Client: Which surface does this minibinder cover? Its target is a DUF1896 domain-containing protein from Bacteroidia.

The target sequence is MKQEKRTLSYYRLRLEVYLKDYHPQLLGDETFIRERSEAAAKTYEEAFLQDNPIGIAESMAMEVLLRGLHFSPYQFIKQIIDNEFANEVPAELSGKLSLLLLEHKEVKDTFDRYHPGDDFDEKPEYDRLYTELTGTIATVMEEHDLLKDILR

The starting binder is MSFYRWALRQLRASGYPPDTVRRMLVFVPWVARQYRAGLIPRDTKVTNDELTEEQLELVREILKKA

The predicted pose of the binder on its target:
């Protein structure tokens, strides 16, 4: 009971730390966080009970914890802003702008066409998505004053 | 104003349909990144099978300002 609660608290903390940096839009999804951290904790405990070394049990749990989360649309948009729009967007605002852009229909539609998974950084579609999103972001920023919305 | 928002305005001012503008605006950042990375010389006459020669000439003019 106490060890199971400590293991769950550990994987929940690890997930929240990762989401803060890579998927901040998911930090409010309590059901997702709870279910994923529980699955990772269960994986650790089962692997340990099957006589796996602690390091292997941790690796198996982390694979479950972060499955489908290795590609970060938030960080992807943020890098485009920092690389291609730095003349207009101060570096300290690029994270907030990325979050706003993630919710925009044209941006969502673009990501949906590519359906980027955990190995997306290894695929030629990575550079294609980068260039397509650069144009999409330019279009959204031309049509909406998103920096005014952030600076309120 | 960013180069890509300026490029968008140039493409729109030329009267192409919105989907054509979108396709041309995808190609512009791709080429600009290749120039910045040193993967192609800036004097390369870029081509694209999805664009007409007239569209490519406009893109090439825009890229001179990249």
């Amino acid at each position: 009971m106490k060890q199971e609660k400590r293991t769950l608290s550990y994987y929940r903390l690890r997930l929240e730390v990762y989401l803060k940096d890579y998927h901040p839009q998911l930090l409010g999804d309590e059901t997702f966080i709870r279910e994923r951290s529980e699955a990772a904790a269960k994986t650790y405990e089962e692997a340990f009970l099957q006589d796996n070394p602690i390091g292997i049990a941790e690796s198996m749990a982390m694979e479950v914890l972060l499955r489908g989360l290795h590609f970060s649309p938030y960080q992807f948009i943020k890098q485009i802003i920092d690389n291609e729009f730095a003349n207009e967007v101060p570096a300290e605002l690029s994270g907030k702008l990325s979050l706003l852009l993630l919710e925009h229909k044209e941006v969502k539609d673009t990501f949906d066409r590519y359906h980027p998974g955990d190995d997306f950084d290894e695929k030629p579609e990575y550079d294609r998505l980068y260039t397509e999103l650069t144009g999409t972001i330019a279009t959204v920023m031309e049509e909406h004053d998103l920096l005014k919305d952030i600076l309120r | 104003m960013s180069f890509y928002r300026w490029a968008l305005r140039q493409l729109r001012a030329s009267g192409y349909p919105p989907d054509t503008v979108r396709r041309m605006l995808v190609f512009v950042p791709w080429v600009a990144r290749q120039y910045r990375a040193g993967l192609i010389p800036r004097d390369t006459k870029v081509t694209n099978d999805e664009l007409t020669e007239e569209q490519l000439e406009l893109v090439r003019e825009i890229l001179k300002k990249a």

Consultant: It covers a mostly helical surface with an uncharged middle, including T131, T134, G135, A138 and T139, bordered by acidic residues such as E84, E88, D127, E142 and E143. Two binder helices supply most of the contacts. All structures here are computed, so every effect on binding is a prediction and none is a measurement. Each candidate is compared with the parent, meaning the best design so far.

Client: In the binder's first helix, R12 forms a salt bridge with target E143. Should I expect R12M to boost binding?

Consultant: No, expect a decline. The candidate has no reliable modelled position on the target. Methionine is long but uncharged, so losing the attraction to E143 is the likely cost.

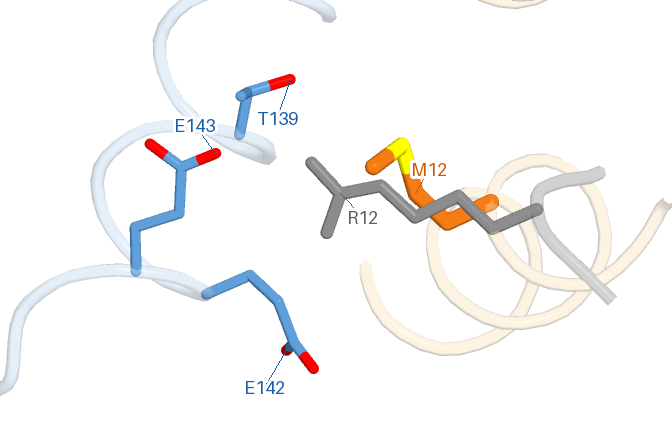
R12M is overlaid on the parent's pose, with the old side chain gray, the new one orange, and target T139, E142 and E143 blue. Throughout, dashed lines are the polar contacts of just the one model drawn; a bond that most other predictions lack is treated as absent in the text.

Client: Binder L8 rests against target T139 and E142, and V26, in the second helix, against target E132. Is the interaction likely to be reinforced by L8Q with V26T?

Consultant: No, it is predicted to be severely undermined, with no trustworthy arrangement to inspect. Both replacements add polarity where hydrocarbon meets the target, which may spoil the packing, though their effects can't be separated.

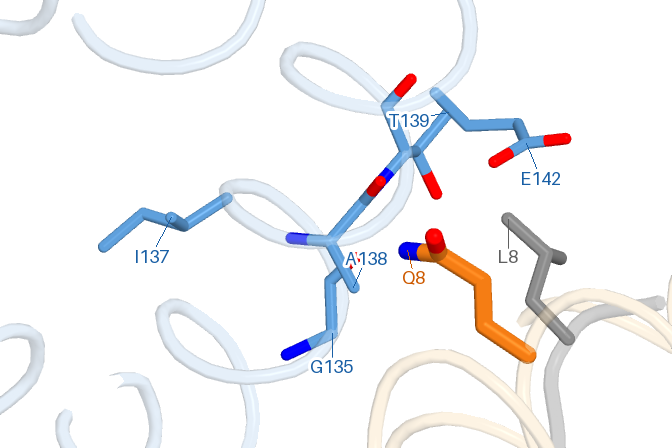
L8Q is overlaid on the parent's pose near target G135, A138, T139 and E142.

Client: D19, in the binder's second helix, has no lasting contact with the target. Hypothetically, would D19E make binding worse or better?

Consultant: Neither, by the prediction. The longer side chain keeps its charge and still finds no steady partner, so the parent stays.

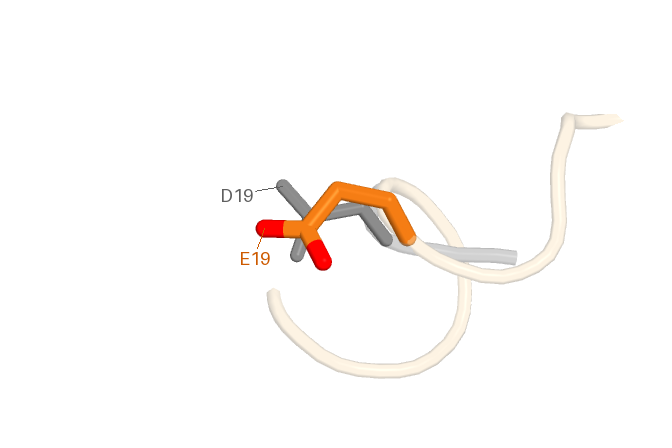
D19E is shown with no target residue near enough to draw.

Client: L25, on that same helix, lies against target G135. Would L25D tighten or loosen the grip?

Consultant: Loosen it greatly, in the prediction, and the docking becomes uncertain. Glycine has no side chain, leaving a patch of helix that leucine can cover. Aspartate would probably bury a negative charge there, on an already acidic target.

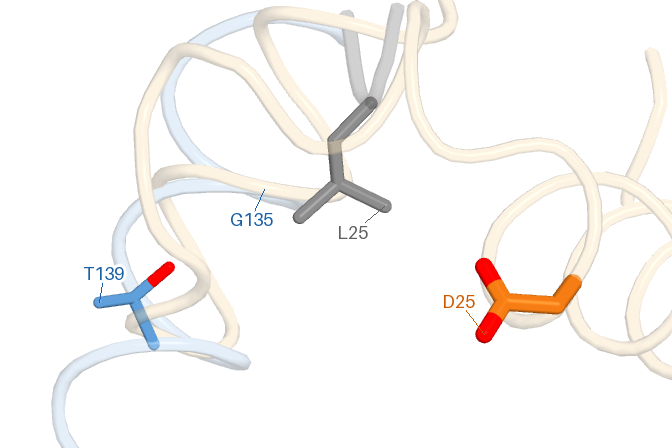
L25D is overlaid on the parent's pose beside target G135 and T139.

Client: Back to binder L8 and its contact with target T139 and E142. Should I expect L8A to boost binding?

Consultant: No, expect a decline. The new contacts can't be read with confidence, but alanine is presumably too short to fill the space leucine occupies.

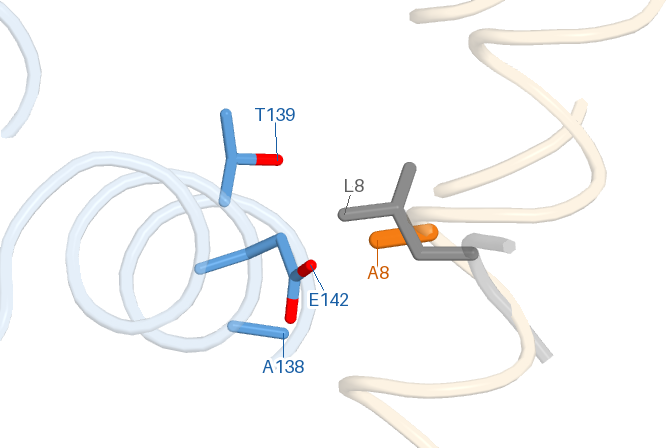
L8A is shown with target A138, T139 and E142.

Client: Binder R5, in the first helix, pairs with target E88 and E142 and lies along A138 and M141. Binder W30, in the second, touches target T131. Are R5N and W30S likely to reinforce the interaction?

Consultant: No, the prediction has it badly undermined, without a dependable placement. Asparagine lacks arginine's reach and charge, and serine offers little of tryptophan's surface. Either loss could be responsible.

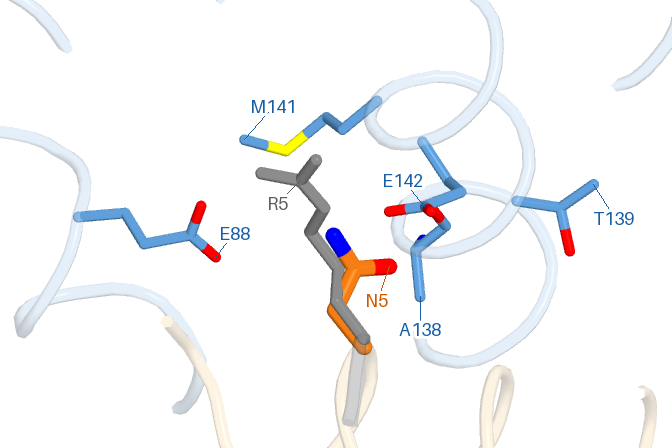
R5N is overlaid on the parent's pose among target E88, A138, M141 and E142.

Client: Binder R9, in the first helix, leans on target E142 and forms a salt bridge with it. Hypothetically, would R9N, plus W30T at the contact with target T131, make binding worse or better?

Consultant: Much worse, as modelled, and no convincing complex emerges. A charge pair and a large ring are removed together, so I can't assign the blame to one.

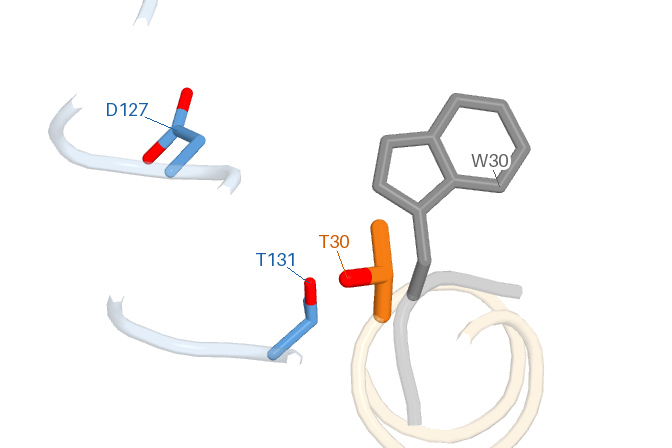
W30T is overlaid on the parent's pose near target D127 and T131.

Client: Would L8H, putting a ring where the binder's leucine meets target T139 and E142, tighten or loosen the grip?

Consultant: Expect it to loosen sharply. The binder's placement is unreliable, but a rigid, polar imidazole plausibly fits this spot less well than leucine's hydrocarbon.

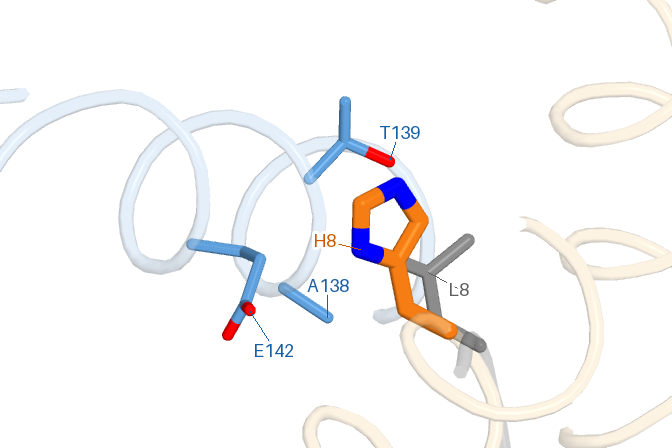
L8H is shown with target A138, T139 and E142.

Client: V28, in the binder's second helix, makes no consistent target contact. Should I expect V28I to boost binding?

Consultant: Yes, a boost is predicted, and this candidate becomes the parent. I28 makes no consistent contact either, so the interface doesn't explain the gain. The extra carbon might improve packing within the binder.

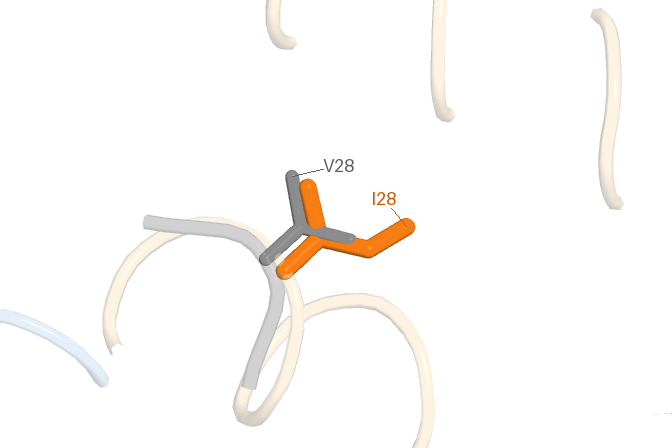
V28I is shown with no target residue within drawing range.

Client: Binder S2, in the opening loop, touches target F85 and hydrogen bonds to E88, while binder R12 pairs with target E143. Are S2V and R12A likely to reinforce the interaction?

Consultant: No, expect it to be heavily undermined, with the docking left in doubt. Valine lacks serine's hydroxyl and alanine cannot form a salt bridge, so polar contacts are probably lost at both ends of the first helix.

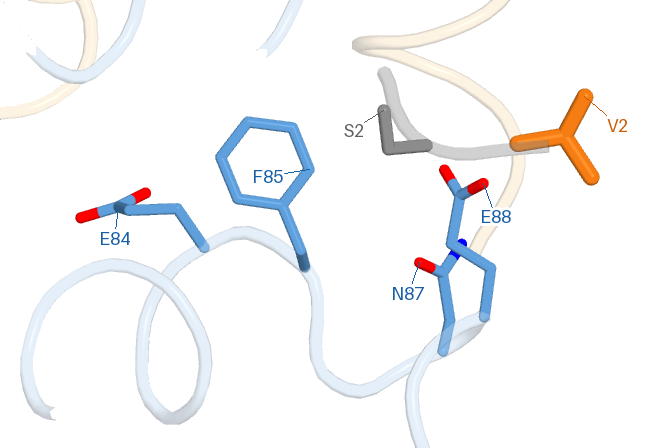
S2V is overlaid on the parent's pose near target E84, F85, N87 and E88.

Client: Binder L25 covers target G135, and binder W30 meets target T131. Hypothetically, would L25A with W30F make binding worse or better?

Consultant: Far worse, by the prediction, which settles on no clear placement. Both side chains stay hydrophobic but shrink, suggesting that size matters at one or both positions.

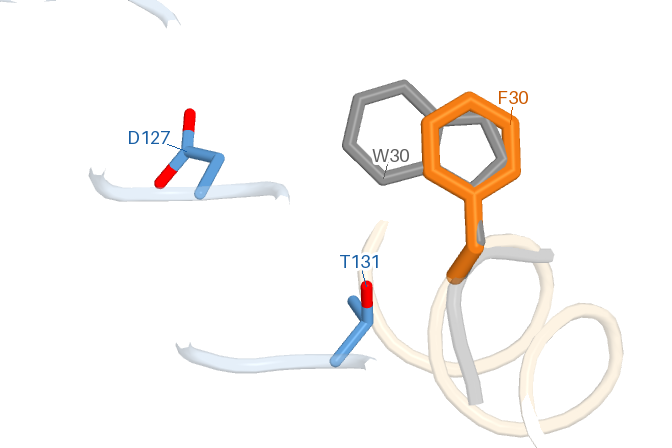
W30F is shown with target D127 and T131.

Client: In the binder's second helix, R22 has no steady partner and P29 sits against target T131 and T134. Would R22K with P29I tighten or loosen the grip?

Consultant: Tighten it greatly, as computed, so both replacements join V28I in the parent. K22 forms a salt bridge with target E132, despite lying near the positive target R113. I29 meets the same threonines as proline. Binder R33 gains a hydrogen bond to target T131, while W30 loses its contact there. Isoleucine may cover the threonine methyl groups better and, unlike proline, can donate a backbone hydrogen bond within the helix. The new charge pair may also help, and this candidate can't divide the credit.

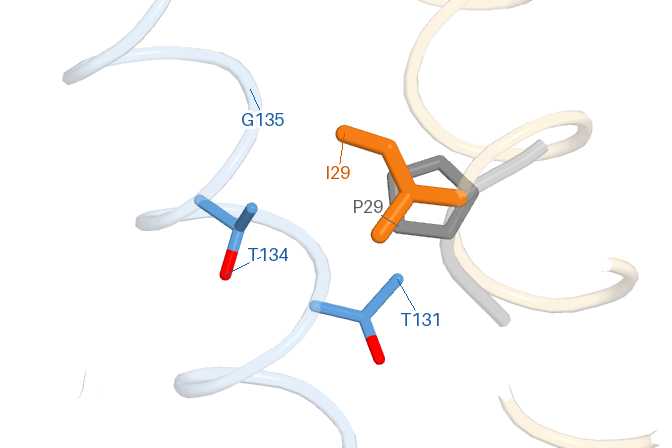
P29I is shown with target T131, T134 and G135.

Client: Binder R33 now pairs with target D127, rests on Y130 and hydrogen bonds to T131. Binder R12 still pairs with target E143. Should I expect R12K with R33A to boost binding?

Consultant: No, expect a decline. K12 only grazes target E142, and A33 has no steady contact. Binder K22 also trades its bridge to target E132 for a hydrogen bond to T136. The lost charge pairs are the likely cause, and lysine's charge doesn't preserve the E143 pairing here.

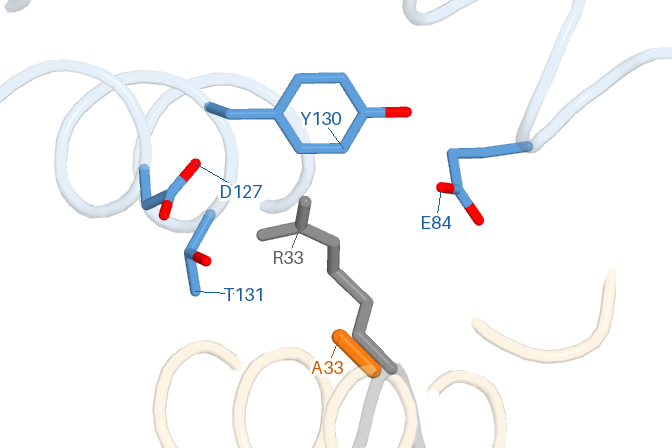
R33A is shown with target E84, D127, Y130 and T131.

Client: Take binder L8, against target T139 and E142, and R33, against target D127, Y130 and T131. Is L8F with R33A likely to reinforce the interaction?

Consultant: No, it is predicted to be undermined. F8 keeps leucine's partners and adds target E143, while A33 loses arginine's. Binder R12 shifts from target E143 to E142, and K22 leaves E132 and R113 for T136. R33A is a suspect, being shared with the previous candidate, but phenylalanine's own effect remains unknown.

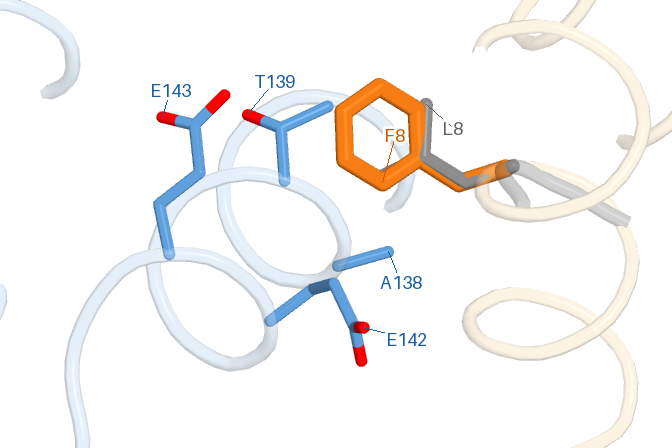
L8F is shown with target A138, T139, E142 and E143.

Client: Binder R36, late in the second helix, forms a salt bridge with target E84. Hypothetically, would R36H, together with L25N over target G135, make binding worse or better?

Consultant: Much worse is the prediction, with no credible bound arrangement. Histidine is shorter and mostly uncharged, and asparagine is polar where leucine is greasy. The result fits the other L25 replacements, although R36H may contribute.

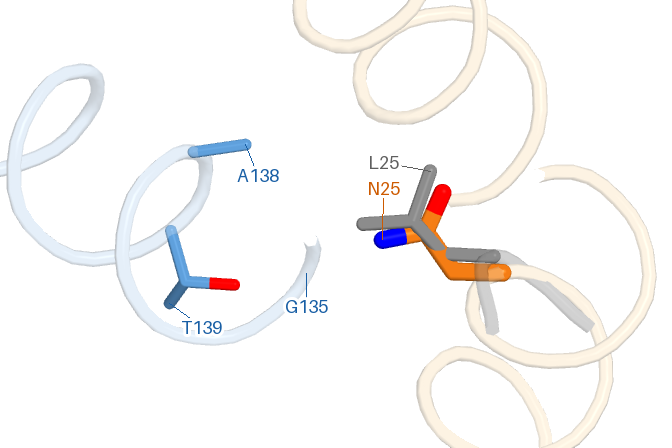
L25N is shown with target G135, A138 and T139.

Client: P41 lies in a binder loop without regular target contact. Would P41S tighten or loosen the grip?

Consultant: Neither, going by the prediction. Serine doesn't engage the target either, which probably explains the indifference. The parent keeps proline.

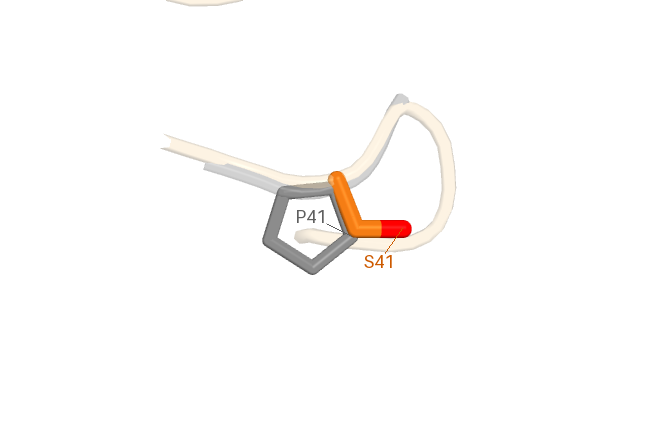
P41S is shown with no target residue close enough to include.

Client: Binder R5 bridges target E88 and E142 while lying on A138 and M141, and binder R33 engages target D127, Y130 and T131. Should I expect R5H with R33L to boost binding?

Consultant: No, expect a decline. H5 touches target F85, A138 and M141 and hydrogen bonds to E88 and the A138 backbone, while L33 keeps only Y130. The salt bridges at both positions disappear, as does the one from binder K22, which turns to target T136. The new neutral contacts apparently don't make up for them.

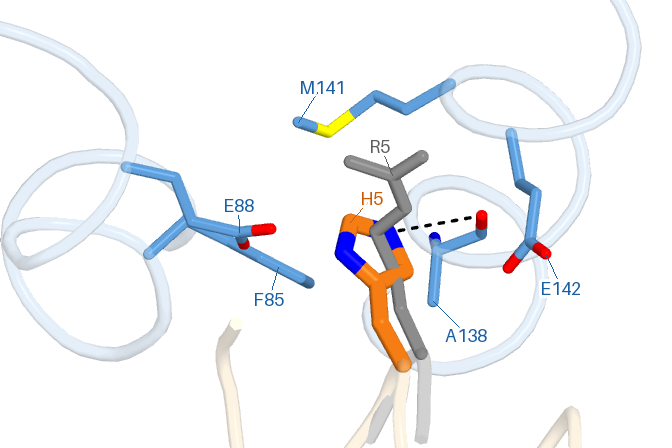
R5H is shown with target F85, E88, A138, M141 and E142.

Client: Binder V26 now just brushes target T131 and E132. Is the interaction likely to be reinforced by V26Y along with R5K, at the arginine bridging target E88 and E142?

Consultant: No, it is modelled as severely undermined. K5 keeps the packing and the E88 bridge but loses the E142 bridge. Y26 settles against target T131 and E132, binder R33 gains a hydrogen bond to the target's D127 backbone, and K22 loses its pairing with E132. Lysine may be unable to span both acids as arginine does, or tyrosine may disturb K22.

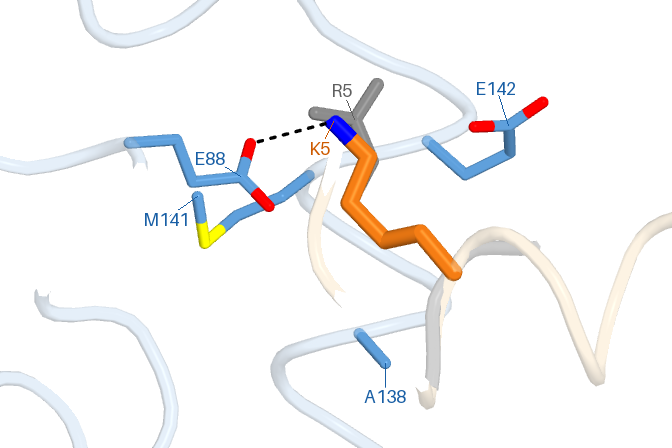
R5K is shown with target E88, A138, M141 and E142.

Client: Binder I29 sits against target T131 and T134. Hypothetically, would I29T make binding worse or better?

Consultant: Far worse, as predicted. T29 touches the same threonines and binder Y4 gains contact with target F85, so the contacts alone don't explain it. Threonine branches like isoleucine but is smaller and polar, which suggests that hydrophobic bulk matters here.

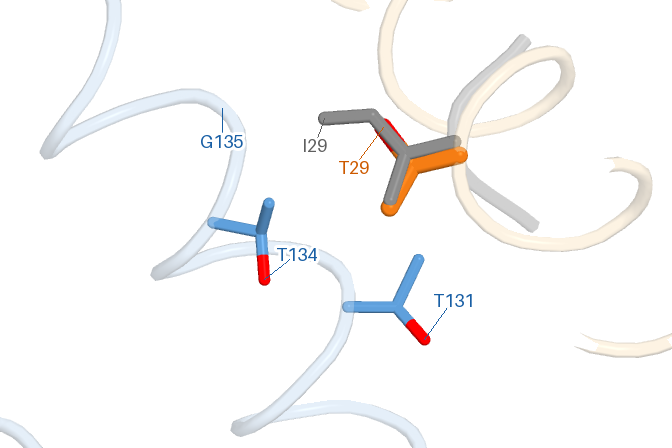
I29T is shown with target T131, T134 and G135.

Client: Which design comes out best overall?

Consultant: The one carrying R22K, V28I and P29I. It is predicted to bind far better than the start, with a confidently modelled interface.

Its sequence is MSFYRWALRQLRASGYPPDTVKRMLVFIIWVARQYRAGLIPRDTKVTNDELTEEQLELVREILKKA

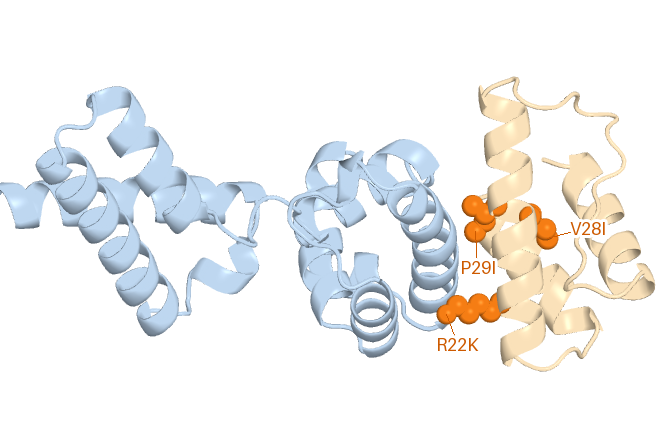
The final complex shows the target in pale blue and the binder in pale orange, with the R22K, V28I and P29I side chains as orange spheres.

Client: So what does this target want from a binder?

Consultant: The predictions favor sizeable hydrophobic side chains over its uncharged middle: binder L8 at target T139, L25 over G135, and I29 on T131 and T134. Single replacements at each argue against polarity, and L8A argues against trimming.

Around that center, they favor long, positive side chains facing the target's acids: binder R5 at E88 and E142, R9 at E142, R12 at E143, K22 at E132, R33 at D127 and R36 at E84. Only R12 is replaced on its own, so the case for the others rests on paired replacements and modelled contacts. Binder S2 and Y4 add hydrogen bonds to target E88 and E84 respectively, and I28 is favored without any steady contact.

By these predictions, avoid small, polar or acidic residues in the center, avoid stripping positive charge from the rim, and don't assume that lysine will reproduce an arginine's contacts.